Mutating a nanobody against peptidylprolyl isomerase

The target, peptidylprolyl isomerase: MGVTKETITPGNGTNYPKPGDTVTMHYTGTLENGKKFDSSRDRNEYFVTKIGVGKVIKGWDEGVPQMSLGERAKLTITPDYGYGAAGVGNGLIPGNATLIFDVELIKIN

The starting nanobody, numbered sequentially along its chain: EVQLVESGGGLVQAGGSLRLSCVASGIFDFHRAMAWYRQPPGNERDWVATILSDETSYADSVKGRFTVSRDNAKNTLYLQMNSLEPEDTATYYCWDYLDEIWGQGTLVTVSS

A model of the two together, with the target as the first chain:
């Protein structure tokens, strides 16, 4: 249950975000069937947030701190660490969906 | 704990416009999924619109008339309502999909 990380491109292996840090990232989110539901890359706009403090889904709050600076990784997030049984909108994200994020950690603070 | 506060409701004539606001307090980032719902008098809450990042979706009954948007610097979600009809009369609520919390609601009354 939760989040698993699969490294695509290694980071520096030394600098990891801590709770409350501001992280700058790119991401692409897909459902298990490959359908894309969100991407910062499509917007050509970095996503900046505080991590580990409940601003984002739990899968990110627990998964992103496992990434080192410069790392690109696939995060596979169980529904309870995502949007749960309810999902989002009128089927934008179905209920009980596993979420898959291709995440790149570009900057810490 | 995050709290949501809606405002901007009021009495408006049919054909008019209103903009509702939903201000979040606490640790909050409107890049996560948010929605507007409404509860007409004597009825259940109906979904109105959802925003996830830049992706939006709307109930058929409001499509083309209502626009959801956000201002992250102000921690505020907006619902722009144009071409209002008496059937749009309801208490409007914002909803946070992540924490599963409701605001207190703001009443919109559209007179004929």
């Amino acid at each position: 249950m939760g989040v698993t990380k699969e490294t695509i491109t290694p980071g520096n292996g030394t600098n990891y975000p801590k709770p409350g840090d501001t992280v700058t990232m790119h991401y692409t989110g897909t459902l298990e069937n490959g359908k894309k539901f969100d991407s910062s890359r499509d917007r050509n706009e970095y996503f900046v947030t505080k991590i580990g403090v409940g601003k984002v889904i739990k899968g990110w709050d627990e998964g992103v701190p496992q990434m080192s600076l410069g790392e690109r990784a696939k995060l596979t997030i169980t529904p309870d660490y995502g949007y749960g049984a309810a999902g989002v909108g009128n089927g934008l994200i179905p209920g009980n969906a596993t979420l898959i994020f291709d995440v790149e950690l570009i900057k810490i603070n | 704990e995050v709290q949501l506060v809606e405002s901007g409701g009021g009495l408006v004539q049919a054909g008019g416009s209103l903009r509702l606001s939903c201000v979040a307090s606490g640790i909050f980032d409107f890049h996560r999924a948010m929605a507007w719902y409404r509860q007409p008098p004597g009825n259940e809450r109906d979904w109105v619109a959802t925003i996830l990042s830049d992706e939006t979706s709307y109930a058929d009954s409001v499509k083309g008339r209502f626009t959801v948007s956000r201002d992250n610097a102000k921690n505020t979600l907006y619902l722009q309502m144009n071409s209002l009809e008496p059937e749009d009369t309801a208490t409007y609520y914002c909803w946070d999909y992540l924490d599963e919390i409701w605001g207190q609601g703001t009443l919109v009354t559209v007179s004929s």

All structures and binding effects described here are computed predictions, not measurements.

1. The combination A33M, L52I and S53R, compared with the starting design, is predicted to reduce affinity sharply. Originally, binder Ala33 in CDR1 lies against target Tyr83 and Val88. In CDR2, Leu52 touches target Phe37 and Leu92, and Ser53 hydrogen-bonds to target Tyr27 and Asp38. The variant cannot be placed reliably, and no single mutation can be blamed. The starting design remains the incumbent, the best so far.

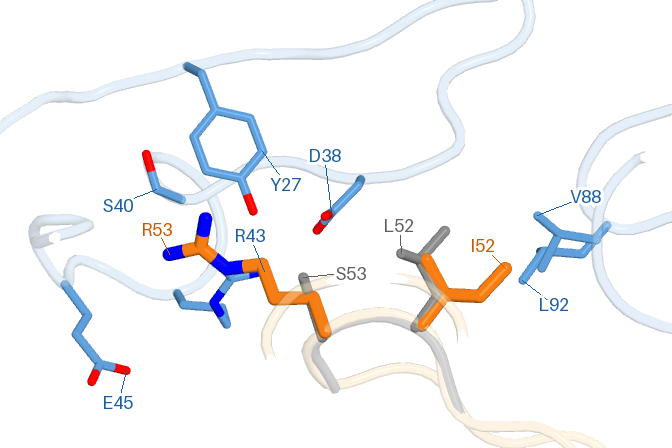
S53R and L52I overlaid on the earlier pose near target Tyr27, Asp38, Arg43 and Leu92, with old side chains gray, new ones orange and target residues blue. Throughout, dashed lines are the polar contacts of just the one model drawn; the description keeps to bonds found in a majority of the models.

2. The predicted binding outcome for D29N, against the incumbent, is a wash. Binder Asp29 in CDR1 hydrogen-bonds to target Thr49 and touches target Lys55, whereas asparagine bonds to the Lys55 backbone. One polar contact seems to substitute for another, and the mutation is not kept.

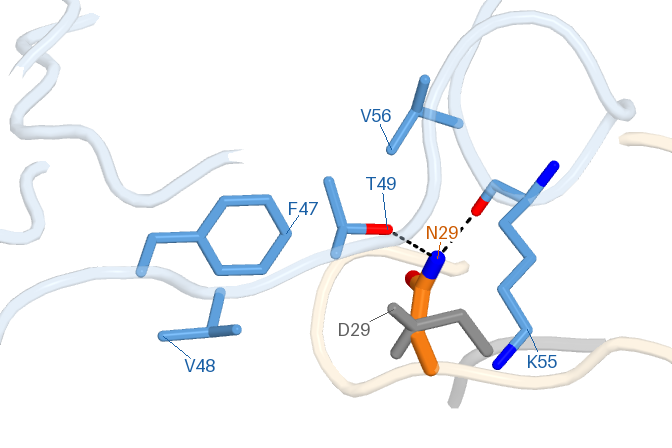
D29N beside target Phe47, Thr49 and Lys55.

3. With A33P, modelled binding goes up. Proline keeps alanine's packing against target Tyr83 and Val88 but gives up the backbone hydrogen bond to Tyr83. Nearby, binder Leu52 reaches target Val88, and binder Ser53 trades target Tyr27 for Arg43. The ring may stiffen CDR1 in a useful shape, offsetting polar contacts lost at binder Arg32 and Asp54. This variant becomes the incumbent.

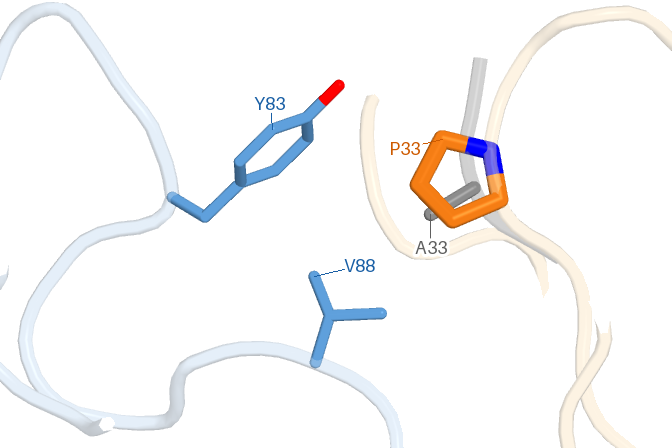
A33P beside target Tyr83 and Val88.

4. T50S with L52T is predicted to reduce affinity greatly. In the incumbent's CDR2, Thr50 rests on target Gly89, and Leu52 on target Val88, Leu92 and Ile93. Smaller, more polar side chains plausibly cover this greasy loop less well, though no dependable pose emerges to show it. Both are discarded.

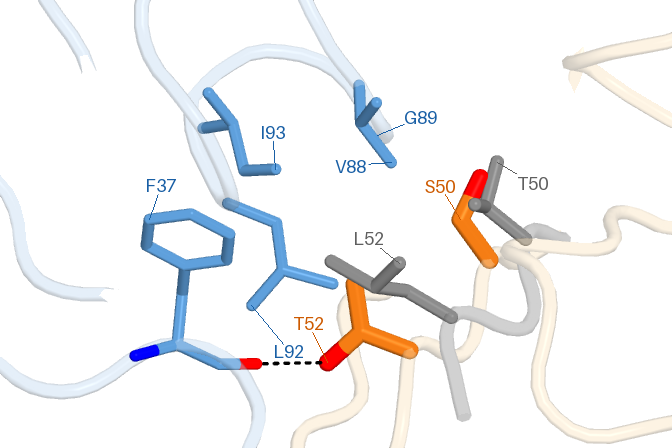
L52T and T50S near target Val88, Gly89, Leu92 and Ile93.

5. The computed binding outcome for T50M is a large loss. Binder Thr50 sits against target Gly89, where the lack of a side chain lets the backbone come close. Methionine may be too long for that space, but its placement is uncertain. Threonine stays.

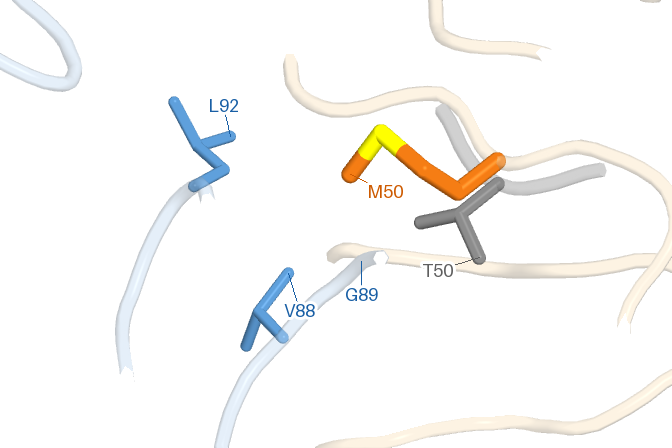
T50M near target Val88, Gly89 and Leu92.

6. With D29V, predicted binding falls steeply. Binder Asp29 only grazes target Phe47, Val48, Thr49 and Lys55 in the incumbent, and the variant has no trustworthy pose, so contacts do not explain the drop. A branched, nonpolar residue may distort CDR1. Valine is rejected.

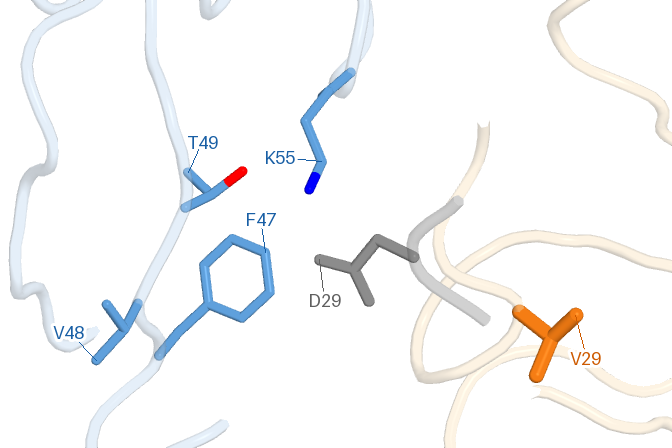
D29V overlaid on the earlier pose near target Phe47, Val48, Thr49 and Lys55.

7. E55R, compared with the incumbent, is predicted to enhance affinity. Binder Glu55 in CDR2 leans on target Leu92, while arginine lies against target Phe37 and hydrogen-bonds to its backbone. The benefit could come from those contacts or simply from removing a negative charge from a loop that faces target Asp38. Arg55 is carried forward.

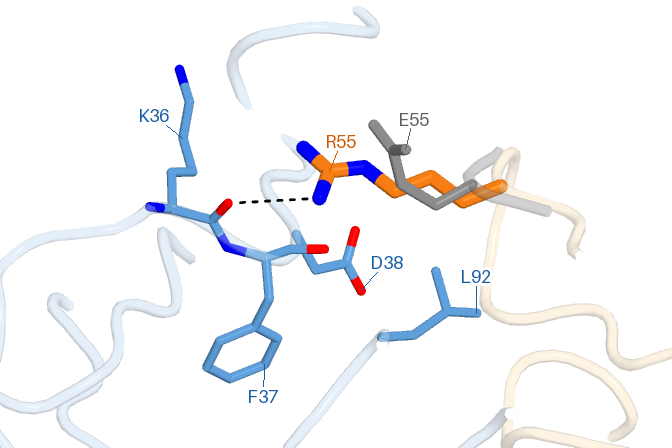
E55R near target Phe37, Asp38 and Leu92.

8. The modelled binding outcome for D29S, P33A and Y97L together is a heavy loss. In the incumbent, Asp29 bonds to target Thr49, Pro33 meets target Tyr83 and Val88, and Tyr97 in CDR3 lines target Gly87 to Gly89. Undoing the helpful proline probably contributes, but the effects cannot be separated and the new contacts are unresolved. The incumbent stands.

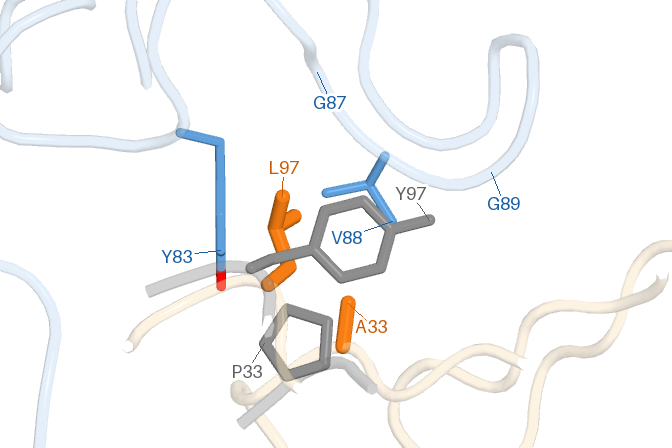
Y97L and P33A near target Tyr83, Gly87, Val88 and Gly89.

9. With L52K, expected binding drops sharply. Binder Leu52 nestles among target Val88, Leu92 and Ile93. Although the variant has no reliable pose, the likely cost is placing a charge among hydrocarbon side chains that cannot compensate it. Leucine stays.

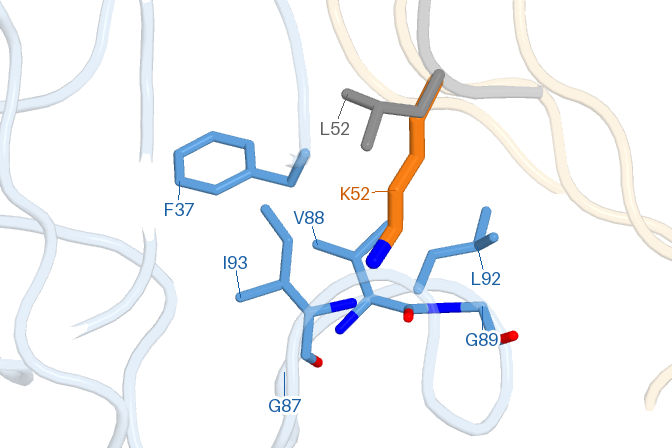
L52K overlaid on the earlier pose near target Val88, Leu92 and Ile93.

10. D54T is predicted to preserve affinity. Binder Asp54 in CDR2 touches target Arg43 but also sits near the like charge of target Asp38, while threonine makes no lasting contact. Lost attraction and relieved repulsion may cancel, and the incumbent is unchanged.

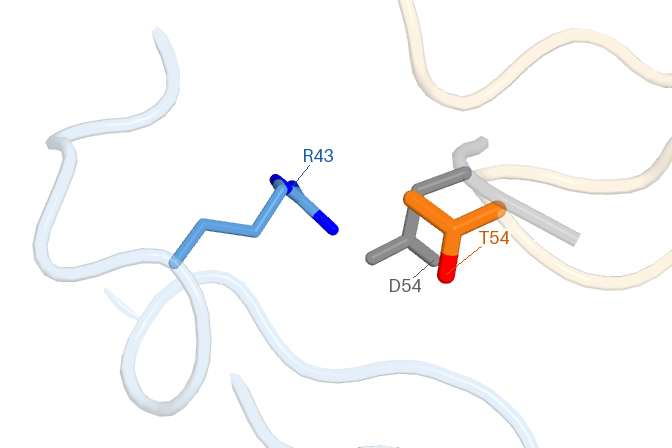
D54T beside target Arg43.

11. The predicted binding outcome for G26E, D29N and H31M, all in CDR1, is a gain. Binder His31 touches only target Phe47, whereas methionine also reaches target Val56, Ile57, Trp60 and Phe101, and its backbone bonds to target Tyr83. Binder Glu26 adds a salt bridge to target Lys55, and binder Asn29 bonds to that lysine's backbone. Filling the hydrophobic pocket with a flexible side chain is an attractive explanation, though H31M is not tested alone. All three are carried forward.

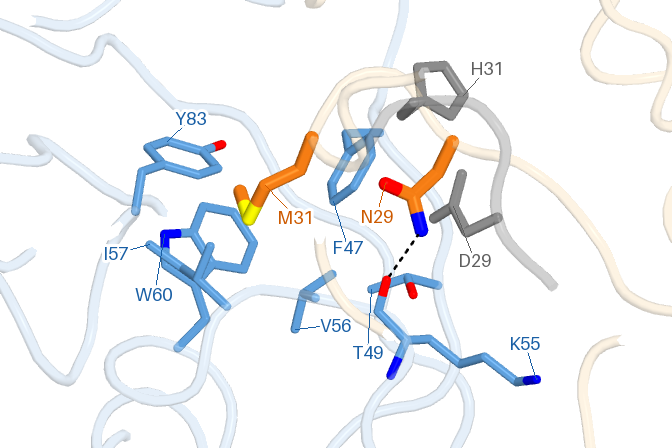
H31M and D29N, with the old binder overlaid on the new pose, near target Phe47, Lys55, Val56, Ile57 and Trp60.

12. With F30Y and R55G, modelled binding stays put. Either ring at binder position 30 lies against target Arg43. Binder Arg55 now rests on target Leu92, which glycine hardly reaches, suggesting that the arginine side chain is dispensable here. Neither mutation is kept.

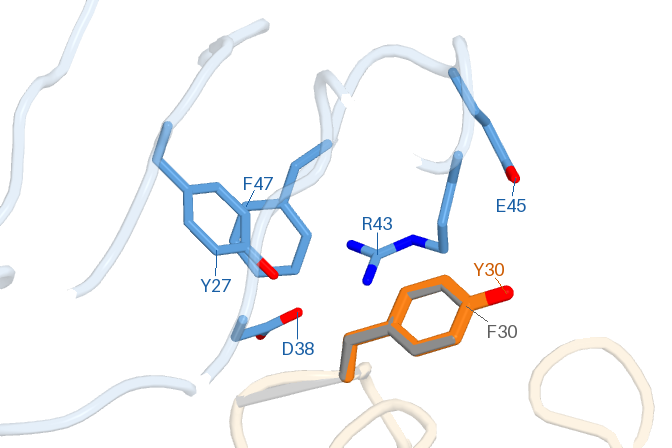
F30Y near target Tyr27, Asp38, Arg43 and Phe47.

13. E26G with F30Y is predicted to leave affinity about the same. Binder Tyr30 keeps phenylalanine's contact with target Arg43, while binder Gly26 forfeits the salt bridge to target Lys55. That bridge seems to add little, as is common when water competes for the charges. The incumbent stands.

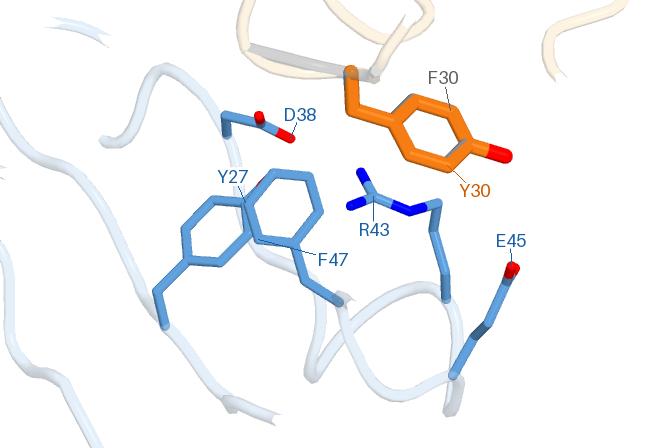
F30Y with target Arg43, Glu45 and Phe47.

14. The computed binding outcome for D54T with Y97Q is a gain. Binder Tyr97 touches target Val88 and bonds to the backbone of target Gly89, whereas glutamine bonds to the backbone of target Gly87. Binder position 54 goes from no steady contact to brushing target Arg43. Since D54T alone is neutral in an earlier background, the slimmer glutamine may be what suits this loop. Both enter the incumbent.

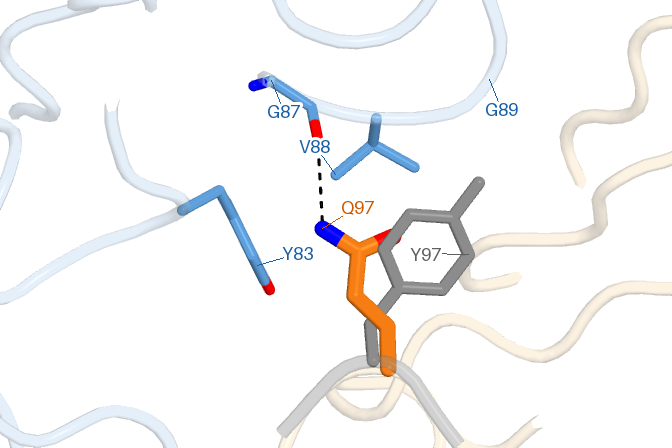
Y97Q near target Tyr83, Gly87, Val88 and Gly89.

15. With M31F and P33L, predicted binding plunges. Binder Met31 occupies the pocket around target Trp60, and binder Pro33 fits against target Tyr83 and Val88. A rigid phenyl ring may crowd the pocket, or leucine may unsettle the loop, but there is no credible pose to decide between them. Both are dropped.

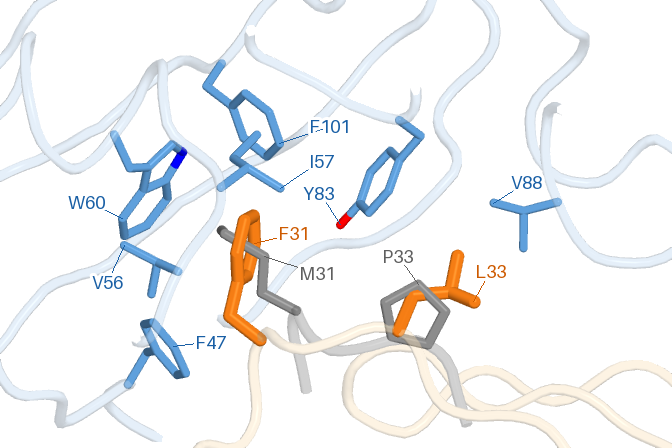
M31F and P33L near target Phe47, Trp60, Tyr83, Val88 and Phe101.

16. E26D, compared with the incumbent, is predicted to preserve affinity. The shorter acid still forms a salt bridge with target Lys55, consistent with a tolerant position. The binder keeps Glu26.

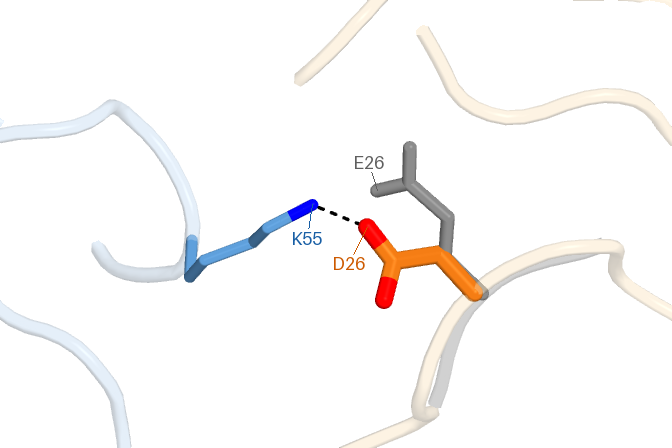
E26D beside target Lys55.

17. The modelled binding outcome for T54W with Q97Y is a large loss. Binder Trp54 presses against target Arg43, which threonine only brushes. Binder Tyr97 exchanges the bond to target Gly87 for its former contacts with Val88 and Gly89, and binder Leu52 loses touch with target Tyr83. Added bulk at either site may shift how the nanobody sits. Neither mutation is kept.

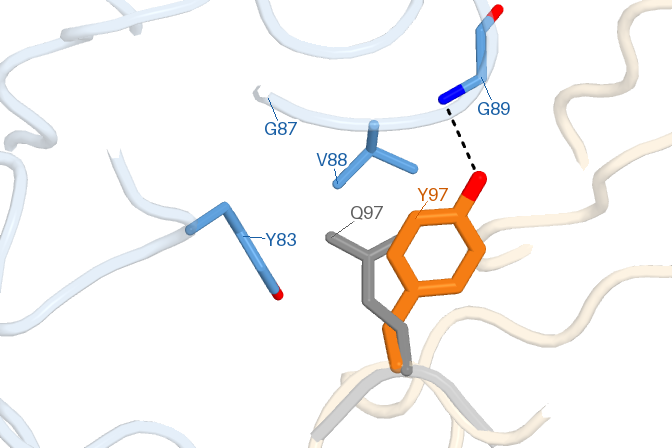
Q97Y near target Tyr83, Gly87, Val88 and Gly89.

18. With S53R and T56L, expected binding goes down. Binder Ser53 hydrogen-bonds to both target Asp38 and Arg43, while arginine pairs with the first but brings a like charge near the second. Binder Phe30 also moves from target Arg43 to Tyr27, Phe47 and Trp60. Binder position 56 only skims target Leu92 either way, so arginine is the likelier cause, though it is not isolated. The incumbent stands.

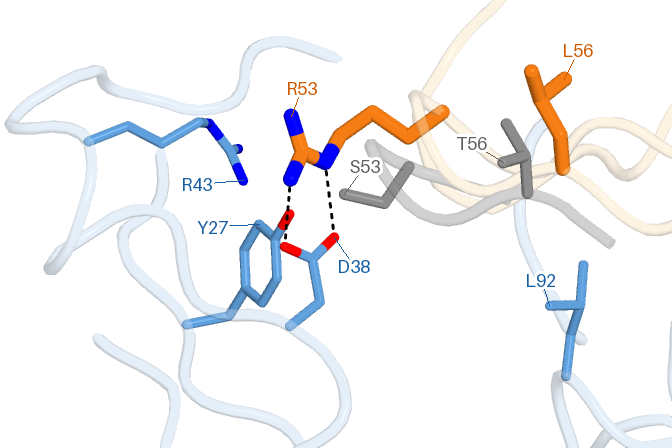
S53R and T56L near target Tyr27, Asp38, Arg43 and Leu92.

19. S53D is predicted to reduce affinity. In place of serine's hydrogen bonds, aspartate forms a salt bridge with target Arg43 but sits against the like charge of target Asp38. A neutral hydroxyl can apparently satisfy both neighbors, whereas either charge repels one. Serine stays.

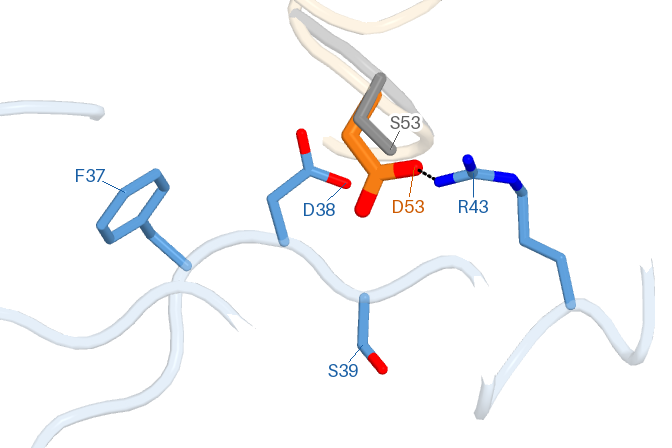
S53D near target Asp38 and Arg43.

The best design overall is variant 14, which carries G26E, D29N, H31M, A33P, D54T, E55R and Y97Q. It is predicted to bind far better than the starting nanobody, and its interface is modelled with confidence.

Its sequence is: EVQLVESGGGLVQAGGSLRLSCVASEIFNFMRPMAWYRQPPGNERDWVATILSTRTSYADSVKGRFTVSRDNAKNTLYLQMNSLEPEDTATYYCWDQLDEIWGQGTLVTVSS

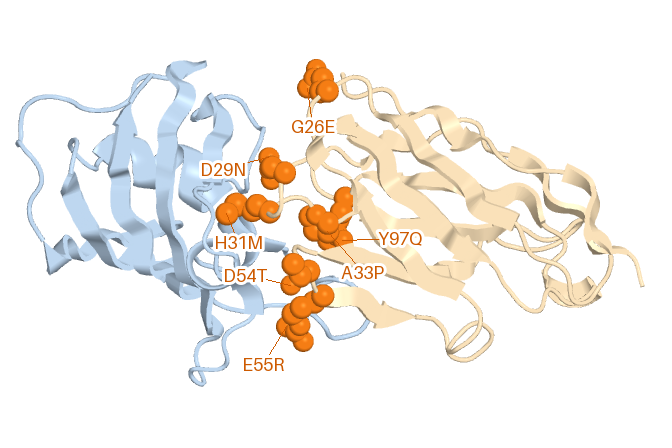
The final complex, with the target pale blue, the binder pale orange and side chains that differ from the start as orange spheres.

The predictions favor a binder that covers two hydrophobic areas with closely fitting side chains. In CDR1, flexible Met31 enters the pocket of target Phe47, Val56, Ile57, Trp60 and Phe101, with compact Pro33 against target Tyr83 and Val88. In CDR2, short Thr50 and nonpolar Leu52 cover the target loop from Val88 to Ile93, while Leu98 in CDR3 adds packing on target Val56, Ile57 and Tyr83.

Around this core, the predictions favor modest polar residues on the binder: asparagine or aspartate at 29, neutral serine at 53 between target Asp38 and Arg43, and glutamine at 97 together with threonine at 54. Binder position 26 is tolerant, 30 accepts phenylalanine or tyrosine, and 55 seems to do well with arginine or glycine in place of glutamate. The changes to avoid are valine at 29, methionine at 50, lysine at 52 and probably either charge at 53, along with the bulkier pairings of Phe31 with Leu33 and Trp54 with Tyr97.